# Mutational analysis of a nanobody designed against a YmaF family protein

## Target and site

The target was a YmaF family protein from *Desulfosporosinus*. Its site consisted mainly of β-strands and adjoining loops, where nonpolar side chains lay among basic ones.

Target sequence: MYYNSDILHVHKYCFPTTFDHGHSHRIIGVSSLGIRRGNTHVHCYRGITTVDNGHVHYYKGETGPAIHLPSGGHIHCYKGITTIEDRHRHAYEGTDYPSCP

Starting nanobody (VHH, 122 residues): QVQLQESGGGSVQAGGSLTLSCAASGYSLYNSIVGWFRQAPGKENEGVAAILFLLDYPTYADSVKGRFTISRDNAKDTVYLRMNSLKPEDTAIYYCASFRVDYSNYNFDEYWGQGTQVTVSS

Modelled complex:
Amino acid sequence: MYYNSDILHVHKYCFPTTFDHGHSHRIIGVSSLGIRRGNTHVHCYRGITTVDNGHVHYYKGETGPAIHLPSGGHIHCYKGITTIEDRHRHAYEGTDYPSCP
Amino acid sequence: QVQLQESGGGSVQAGGSLTLSCAASGYSLYNSIVGWFRQAPGKENEGVAAILFLLDYPTYADSVKGRFTISRDNAKDTVYLRMNSLKPEDTAIYYCASFRVDYSNYNFDEYWGQGTQVTVSS
Repeated sequence: MYYNSDILHVHKYCFPTTFDHGHSHRIIGVSSLGIRRGNTHVHCYRGITTVDNGHVHYYKGETGPAIHLPSGGHIHCYKGITTIEDRHRHAYEGTDYPSCP
Repeated sequence: QVQLQESGGGSVQAGGSLTLSCAASGYSLYNSIVGWFRQAPGKENEGVAAILFLLDYPTYADSVKGRFTISRDNAKDTVYLRMNSLKPEDTAIYYCASFRVDYSNYNFDEYWGQGTQVTVSS
């Protein structure tokens, strides 16, 4: 049994990119509302990294499925590669914070 | 001072339409996700529609798809929720919320409006 409340929320996220070309950036933002995928759900995300070394990168993607926490609530995994800016790019892999209302 | 101001709520009969507005003052919505959330009596707060303001990327709860449309006006730092084909189960207090990234300290600013009542009769 699932109710709309399980996916009708957003997640805050904040995690670093890989260290490439002498620096890294942070992936920080807030996801979309949940999107139903069979017995689970995912979120879309997109944004701009923090400024580091004089530039930013764009990122976008879809999270992995919900990972339920023993304490209640759930999180999602984020994984991808940024756009190429200043002749390089970064990978990222992280998780978000538990859901907001 | 940062404020979110909702307007446009009221009473309507089933099948009717309303448009809610959420105007931000004291900051820009540029790097925010902005959403409409609602709470009916005895129920948890739930997301209705949200938009990634920068990318004009809306998402909707299944229960409102095809009936509600979220949109933005960048020049006015305002988000709208156009609600068509309203049903009694849409009756709730509707809240606007903004989730803005604070890049200076890698934190989040979360702002909520005071809510606007939508009542759908019959």

All structures, and all effects of mutations on binding, were computed rather than measured. Numbering is sequential along each chain and follows no antibody scheme.

In the starting model, the binder's CDR3 covered target Ile28, Gly29 and Val30, and its Glu110 formed a salt bridge with target Lys12. CDR2 lay against target Cys44, Arg46 and Ile48, while Ile33 of CDR1 also met target Val30. Each mutant was made from, and compared with, the running best, initially the starting nanobody.

## CDR2 and CDR3 on the target strands

The mutant p.Leu52Tyr + p.Val101Met was predicted to impair binding severely. Binder Leu52 had rested against target Arg46, and binder Val101 against target Ile28 and Gly29. The mutant could not be placed reliably on the target. Larger side chains may have crowded the strands, but neither mutation could be singled out.

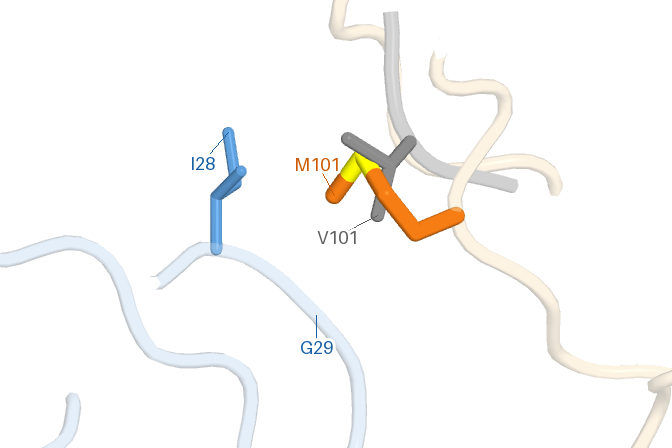
The p.Val101Met mutation by target Ile28 and Gly29, with the old side chain gray, the new one orange and target residues blue. In every panel, a dashed line is a polar contact in that particular model; a bond that most other predictions lack is treated as absent in the text.

A large loss of affinity was also expected for p.Tyr103Leu + p.Phe108Gly + p.Glu110Met. Binder Tyr103 had contacted target Ile28 and Thr50, and binder Phe108 had spanned target Lys12, Ile28, Gly29, Val30 and Tyr97. No dependable complex emerged, plausibly because two aromatic rings and the charge that paired with Lys12 were removed together.

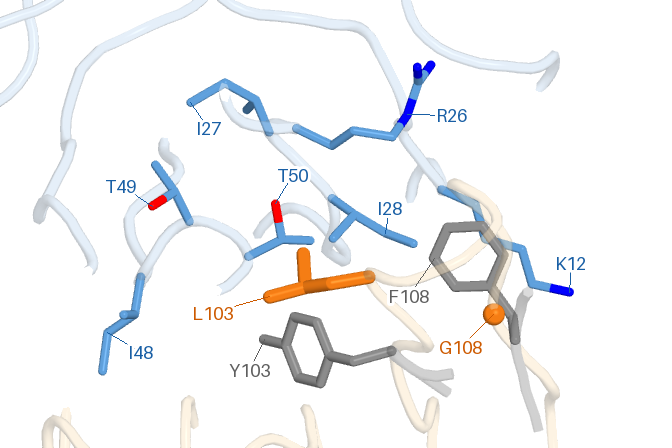
The p.Phe108Gly + p.Tyr103Leu mutations, overlaid on the earlier pose, with target Lys12, Arg26 to Ile28 and Ile48 to Thr50.

The single mutation p.Tyr57Trp was predicted to improve binding greatly, and this mutant became the running best. In CDR2, tyrosine had met target Cys44 and Arg46; tryptophan kept both and added Tyr45. The broader indole ring probably covered this strand more fully. Elsewhere, binder Trp112 reached target Pro101, while binder Thr59 lost its hydrogen bond to the backbone of target Leu33.

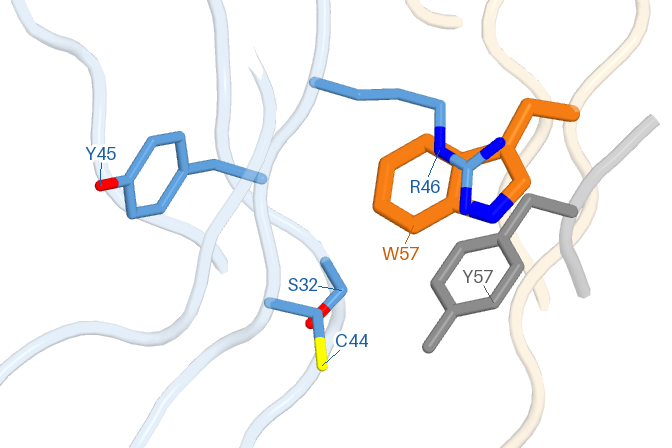
The p.Tyr57Trp mutation with target Ser32, Cys44, Tyr45 and Arg46.

The combination p.Ile33Val + p.Thr59Tyr + p.Phe108Leu was predicted to be strongly deleterious. Binder Ile33 and Phe108 had shared target Val30, and binder Thr59 had adjoined target Ser32. The new contacts were too uncertain to interpret, so reduced coverage of Val30 and added bulk near Ser32 both remained possible causes.

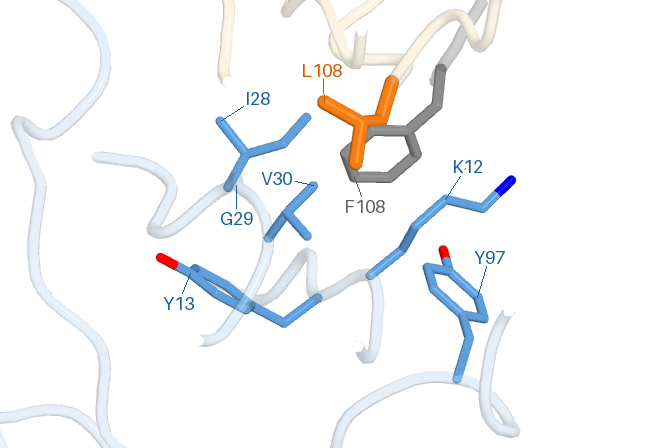
The p.Phe108Leu mutation with target Lys12, Tyr13, Ile28 to Val30 and Tyr97.

With p.Tyr106Ile, predicted binding was essentially unchanged, and the running best stood. The CDR3 tyrosine had leaned on target Arg26, whereas isoleucine only grazed target Cys14, Arg26, Ile28 and Thr50. Framework contacts with target Pro101 disappeared as contacts with target Ser32 and Gly29 were added. The ring at binder position 106 thus appeared dispensable.

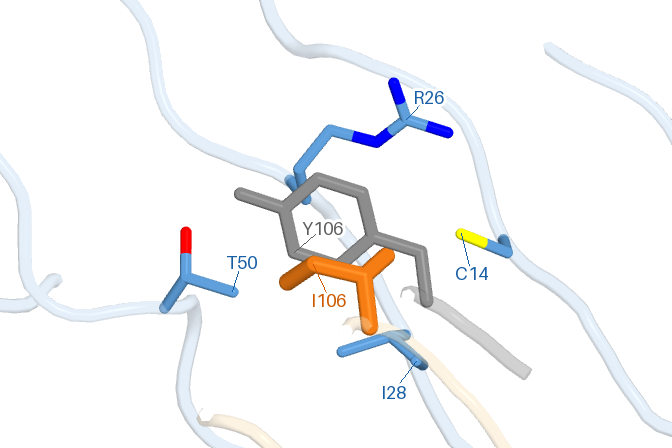
The p.Tyr106Ile mutation with target Cys14, Arg26, Ile28 and Thr50.

The mutant p.Tyr103Ile + p.Asn107Gln + p.Phe108Trp was expected to reduce affinity sharply. All three original CDR3 residues had bordered target Ile28, although Asn107 did so only marginally. Reshaping them together may have spoiled the loop's fit, but no trustworthy arrangement was obtained to show how.

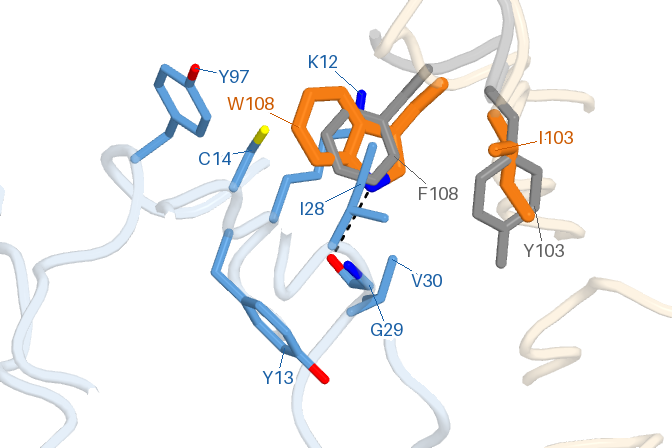
The p.Phe108Trp + p.Tyr103Ile mutations with target Lys12 to Cys14, Ile28 to Val30 and Tyr97.

The combination p.Leu52Phe + p.Leu54His + p.Phe99Leu was predicted to be neutral and was not kept. Binder residue 52 shifted from target Arg46 to Val30, Ser31 and Ser32, and binder His54 retained little of leucine's contact with target Ile48. Binder Leu99 kept target Val30 but exchanged Val10 and Cys100 for Lys12. Gains and losses may have cancelled.

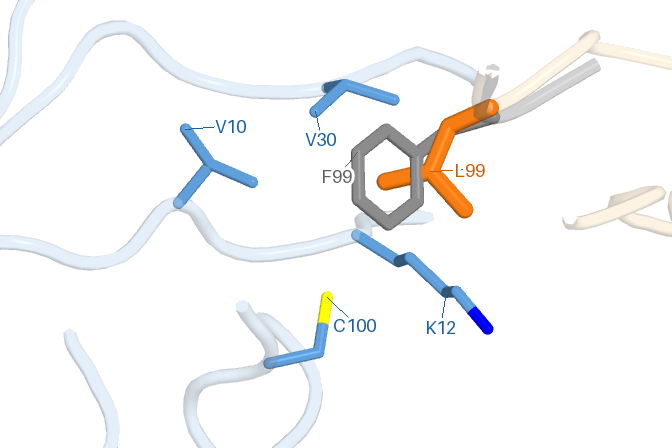
The p.Phe99Leu mutation with target Val10, Lys12, Val30 and Cys100.

## Around target Val30 and Ile28

The mutant p.Ile33Thr + p.Tyr106Ile + p.Asp109Ser was expected to enhance affinity and became the running best. Binder Thr33 still met target Val30, binder Ile106 met target Arg26, and binder residue 109 had no persistent partner before or after. Binder Glu44 gained a hydrogen bond to target Ser5 and binder Tyr103 reached target Ile48, while some framework contacts with target Leu8 and Pro101 were lost. Contacts at the mutated positions did not explain the gain, and p.Tyr106Ile alone had appeared neutral.

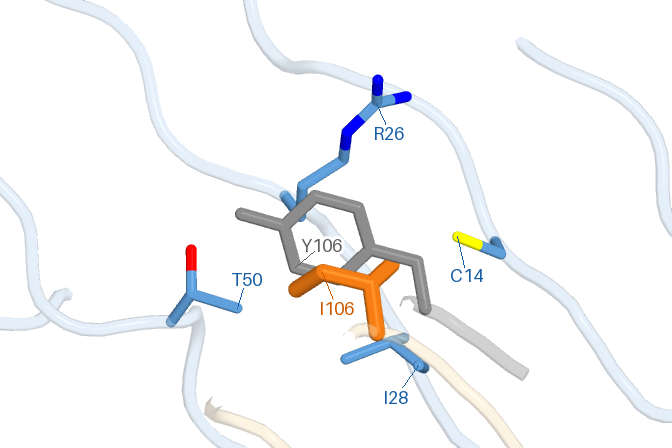
The p.Tyr106Ile mutation beside target Cys14, Arg26, Ile28 and Thr50.

For p.Leu55Ile + p.Phe108Ile + p.Glu110Met, binding was predicted to be greatly impaired. Binder Leu55 had covered target Arg46 and Gly47, while binder Phe108 and Glu110 had both engaged target Lys12. The mutant's placement was unresolved. Two β-branched side chains may have fitted poorly, and uncharged methionine could not supply the salt bridge.

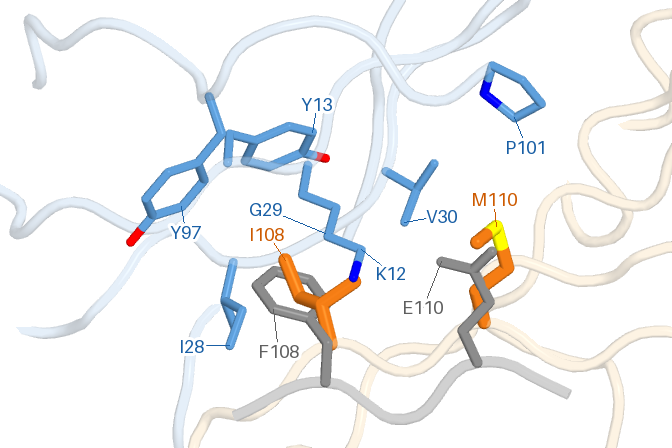
The p.Phe108Ile + p.Glu110Met mutations with target Lys12, Tyr13, Ile28 to Val30, Tyr97 and Pro101.

The CDR1 mutation p.Thr33Gly was predicted to be deleterious. Glycine gave up threonine's contact with target Val30, and CDR2 lost some contact with target Arg46 and Gly47, although binder Tyr103 gained a hydrogen bond to the backbone of target Ile48. Since isoleucine and threonine had both reached Val30, the position seemed to need a side chain, though not a wholly nonpolar one.

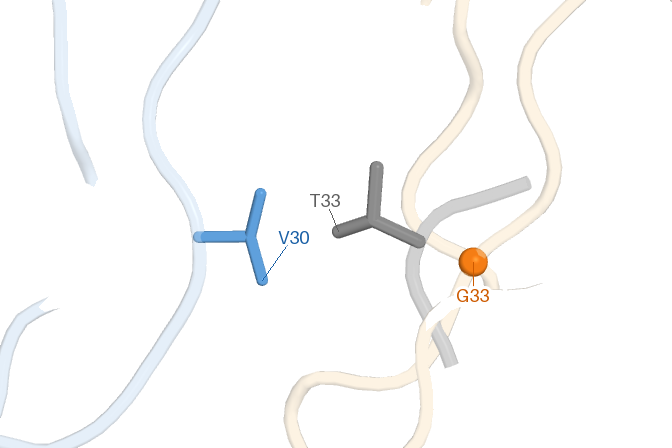
The p.Thr33Gly mutation with target Val30.

No appreciable change in affinity was expected from p.Asp102Phe, which was not retained. The CDR3 aspartate had no lasting contact, and phenylalanine merely brushed target Ile28. Added hydrophobic surface probably offered little at a position so peripheral to the interface.

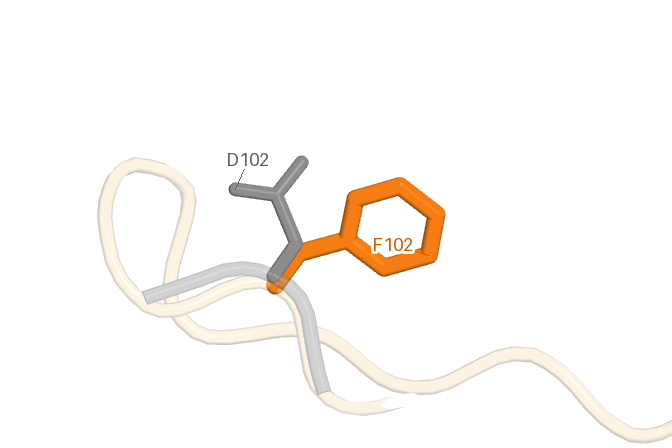
The p.Asp102Phe mutation, with no target residue near enough to be drawn.

On its own, p.Phe108Ser was predicted to impair binding. The phenyl ring had lain across target Lys12, Ile28, Gly29 and Val30, whereas serine kept only a faint contact with Lys12. This isolated the ring's contribution: a flat, nonpolar group probably suited the surface left open by a glycine between two branched side chains.

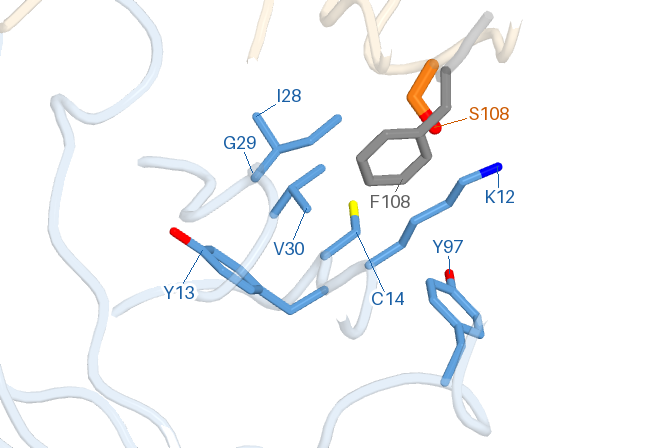
The p.Phe108Ser mutation with target Lys12 to Cys14, Ile28 to Val30 and Tyr97.

The mutation p.Tyr103Phe was predicted to be neutral, leaving the running best in place. Phenylalanine preserved the contacts with target Ile28 and Thr50 but not that with Ile48. The tyrosine hydroxyl therefore seemed to add little.

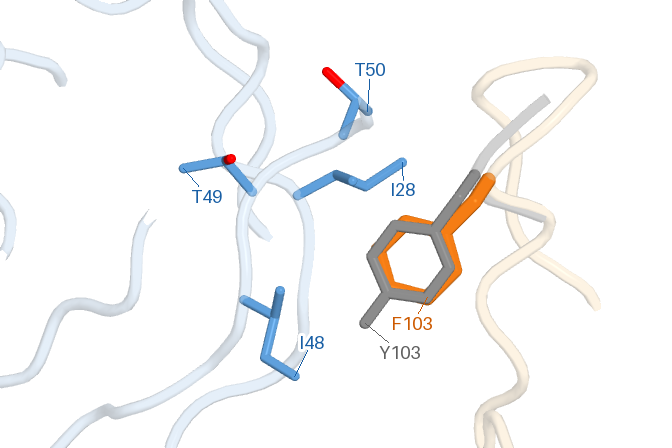
The p.Tyr103Phe mutation with target Ile28, Ile48, Thr49 and Thr50.

## CDR2 and the strand carrying target Arg46

The mutant p.Trp57Tyr + p.Val101Ile + p.Phe108Trp was expected to reduce affinity. Binder Tyr57 held target Cys44 but lost Tyr45 and Arg46, and binder Ile101 kept valine's partners. Binder Trp108 lost target Val30, added Tyr13, Cys14 and Tyr97, and hydrogen-bonded to the Gly29 backbone. Reversal of the earlier change at binder position 57 was a plausible cause, though it was not isolated here.

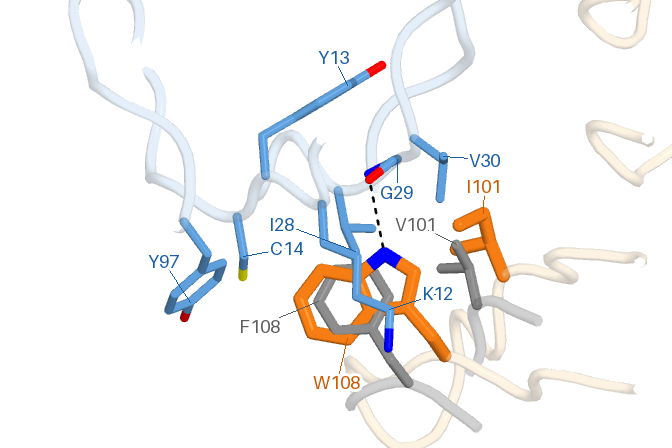
The p.Phe108Trp + p.Val101Ile mutations with target Lys12 to Cys14, Ile28 to Val30 and Tyr97.

Binding was predicted to be preserved by p.Leu52Asn, which was not carried forward. Asparagine retained only a trace of leucine's contact with target Arg46, while binder Thr59 regained its hydrogen bond to target Leu33. Either the leucine contributed little or that bond compensated.

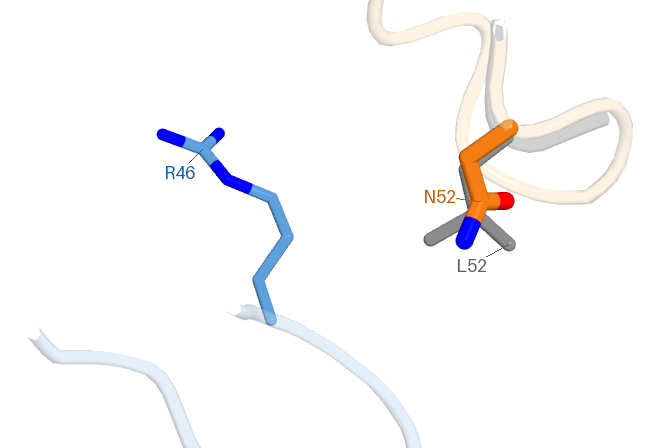
The p.Leu52Asn mutation with target Arg46.

The nearby mutation p.Leu55Val was predicted to be deleterious. Valine still met target Arg46 but no longer reached Gly47, and binder Leu52 and Leu54 parted from target Arg46 and Ile48, respectively. Leucine's greater reach may have helped to seat the whole loop along this strand.

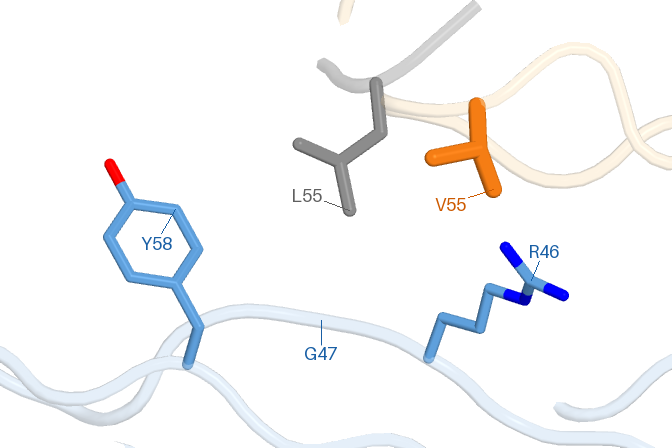
The p.Leu55Val mutation with target Arg46, Gly47 and Tyr58.

For p.Leu55Glu + p.Asn107Val, affinity was expected to fall. Binder Glu55 formed a salt bridge with target Arg46 in place of leucine's packing against Arg46 and Gly47, and binder Trp57 lost target Tyr45. Binder residue 107 remained at the fringe of target Ile28. Charge pairing apparently did not replace nonpolar coverage, although an effect of the valine could not be excluded.

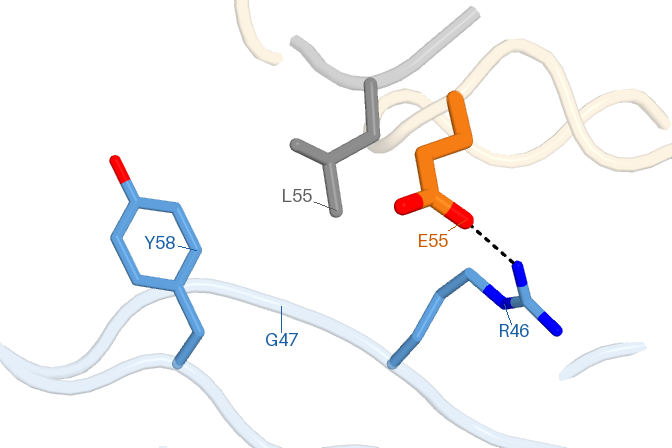
The p.Leu55Glu mutation with target Arg46, Gly47 and Tyr58.

## CDR3 near target Lys12 and Val30

The combination p.Leu54Ile + p.Tyr103Phe + p.Phe108Tyr was predicted to impair binding severely. Binder Ile54 still met target Ile48, and binder Phe103 behaved as in the single mutant. Binder Tyr108 kept phenylalanine's partners and added hydrogen bonds to the backbones of target Tyr13 and Gly29. These contacts did not account for the loss.

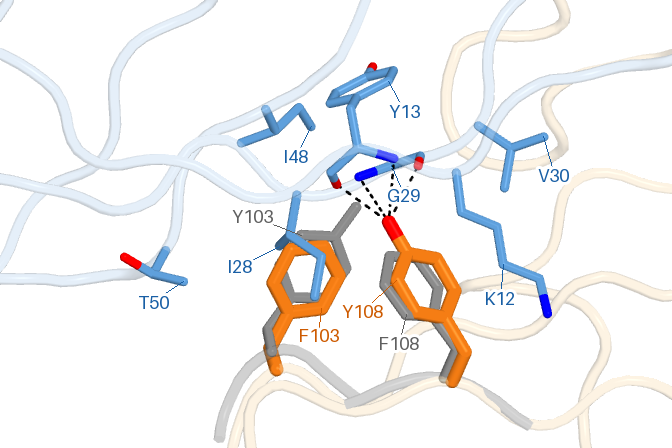
The p.Phe108Tyr + p.Tyr103Phe mutations with target Lys12, Tyr13, Ile28 to Val30, Ile48 and Thr50.

The mutant p.Phe99Ile + p.Asn105Arg was predicted to be beneficial and became the running best. Binder Ile99 kept target Val30 and exchanged Val10 for Asn4 and Ser5 of the N-terminal helix. Binder residue 105 made no sustained contact in either form. The smaller side chain at 99 may have let the helix approach, but an indirect contribution from the arginine remained possible.

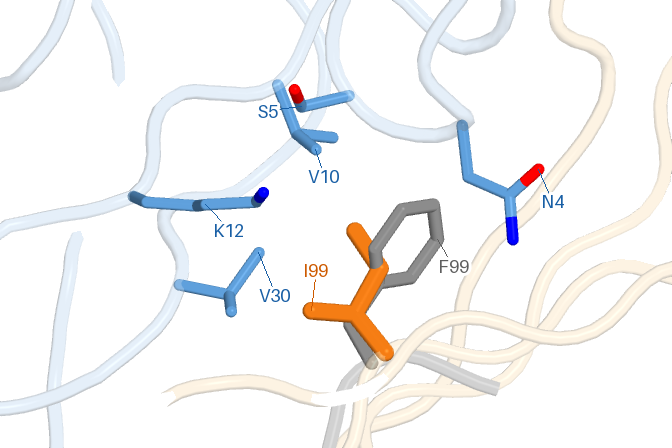
The p.Phe99Ile mutation with target Asn4, Ser5, Val10, Lys12 and Val30.

## The complete interface

The best design overall carried p.Ile33Thr + p.Tyr57Trp + p.Phe99Ile + p.Asn105Arg + p.Tyr106Ile + p.Asp109Ser. It was predicted to bind far better than the starting nanobody, and its interface was modelled with confidence.

Final sequence: QVQLQESGGGSVQAGGSLTLSCAASGYSLYNSTVGWFRQAPGKENEGVAAILFLLDWPTYADSVKGRFTISRDNAKDTVYLRMNSLKPEDTAIYYCASIRVDYSRINFSEYWGQGTQVTVSS

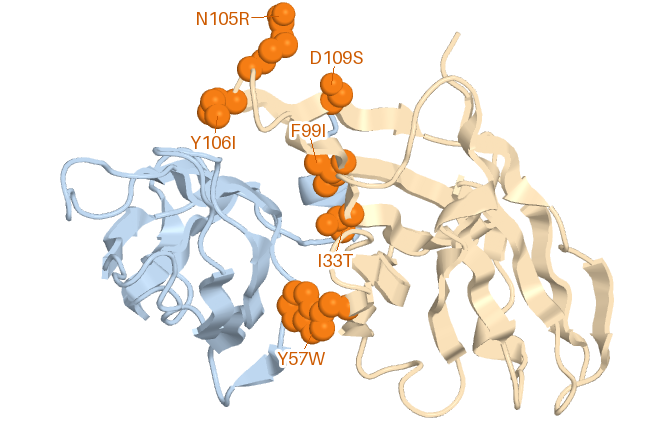
The final complex, with the target pale blue, the binder pale orange and side chains that differ from the start as orange spheres.

The predictions favored close, largely nonpolar coverage of two target strands. Along target Cys44 to Ile48, this meant a broad aromatic ring at binder position 57 and leucine at 55. Along target Ile28 to Val30, it meant phenylalanine at binder position 108 and a side chain such as threonine at 33. Every running best also kept binder Val101, an aromatic residue at 103 and the Glu110 salt bridge to target Lys12, although these were removed only alongside other mutations.

In the final model, the target helix offered a further surface. Its Asn4 met binder Ile99 and formed hydrogen bonds with binder Ser98, Glu110 and Tyr111, while its Ile7 lay against framework Phe37, Asn45 and Trp112.

Binder positions 52, 102 and 106 tolerated the single mutations tried. The predictions argued against glycine at binder position 33, a shorter side chain at 55 and loss of the ring at 108. Less directly, they disfavored glutamate at 55 and tyrosine or tryptophan at 108: mutants carrying these were expected to bind more weakly even when they gained salt bridges or hydrogen bonds.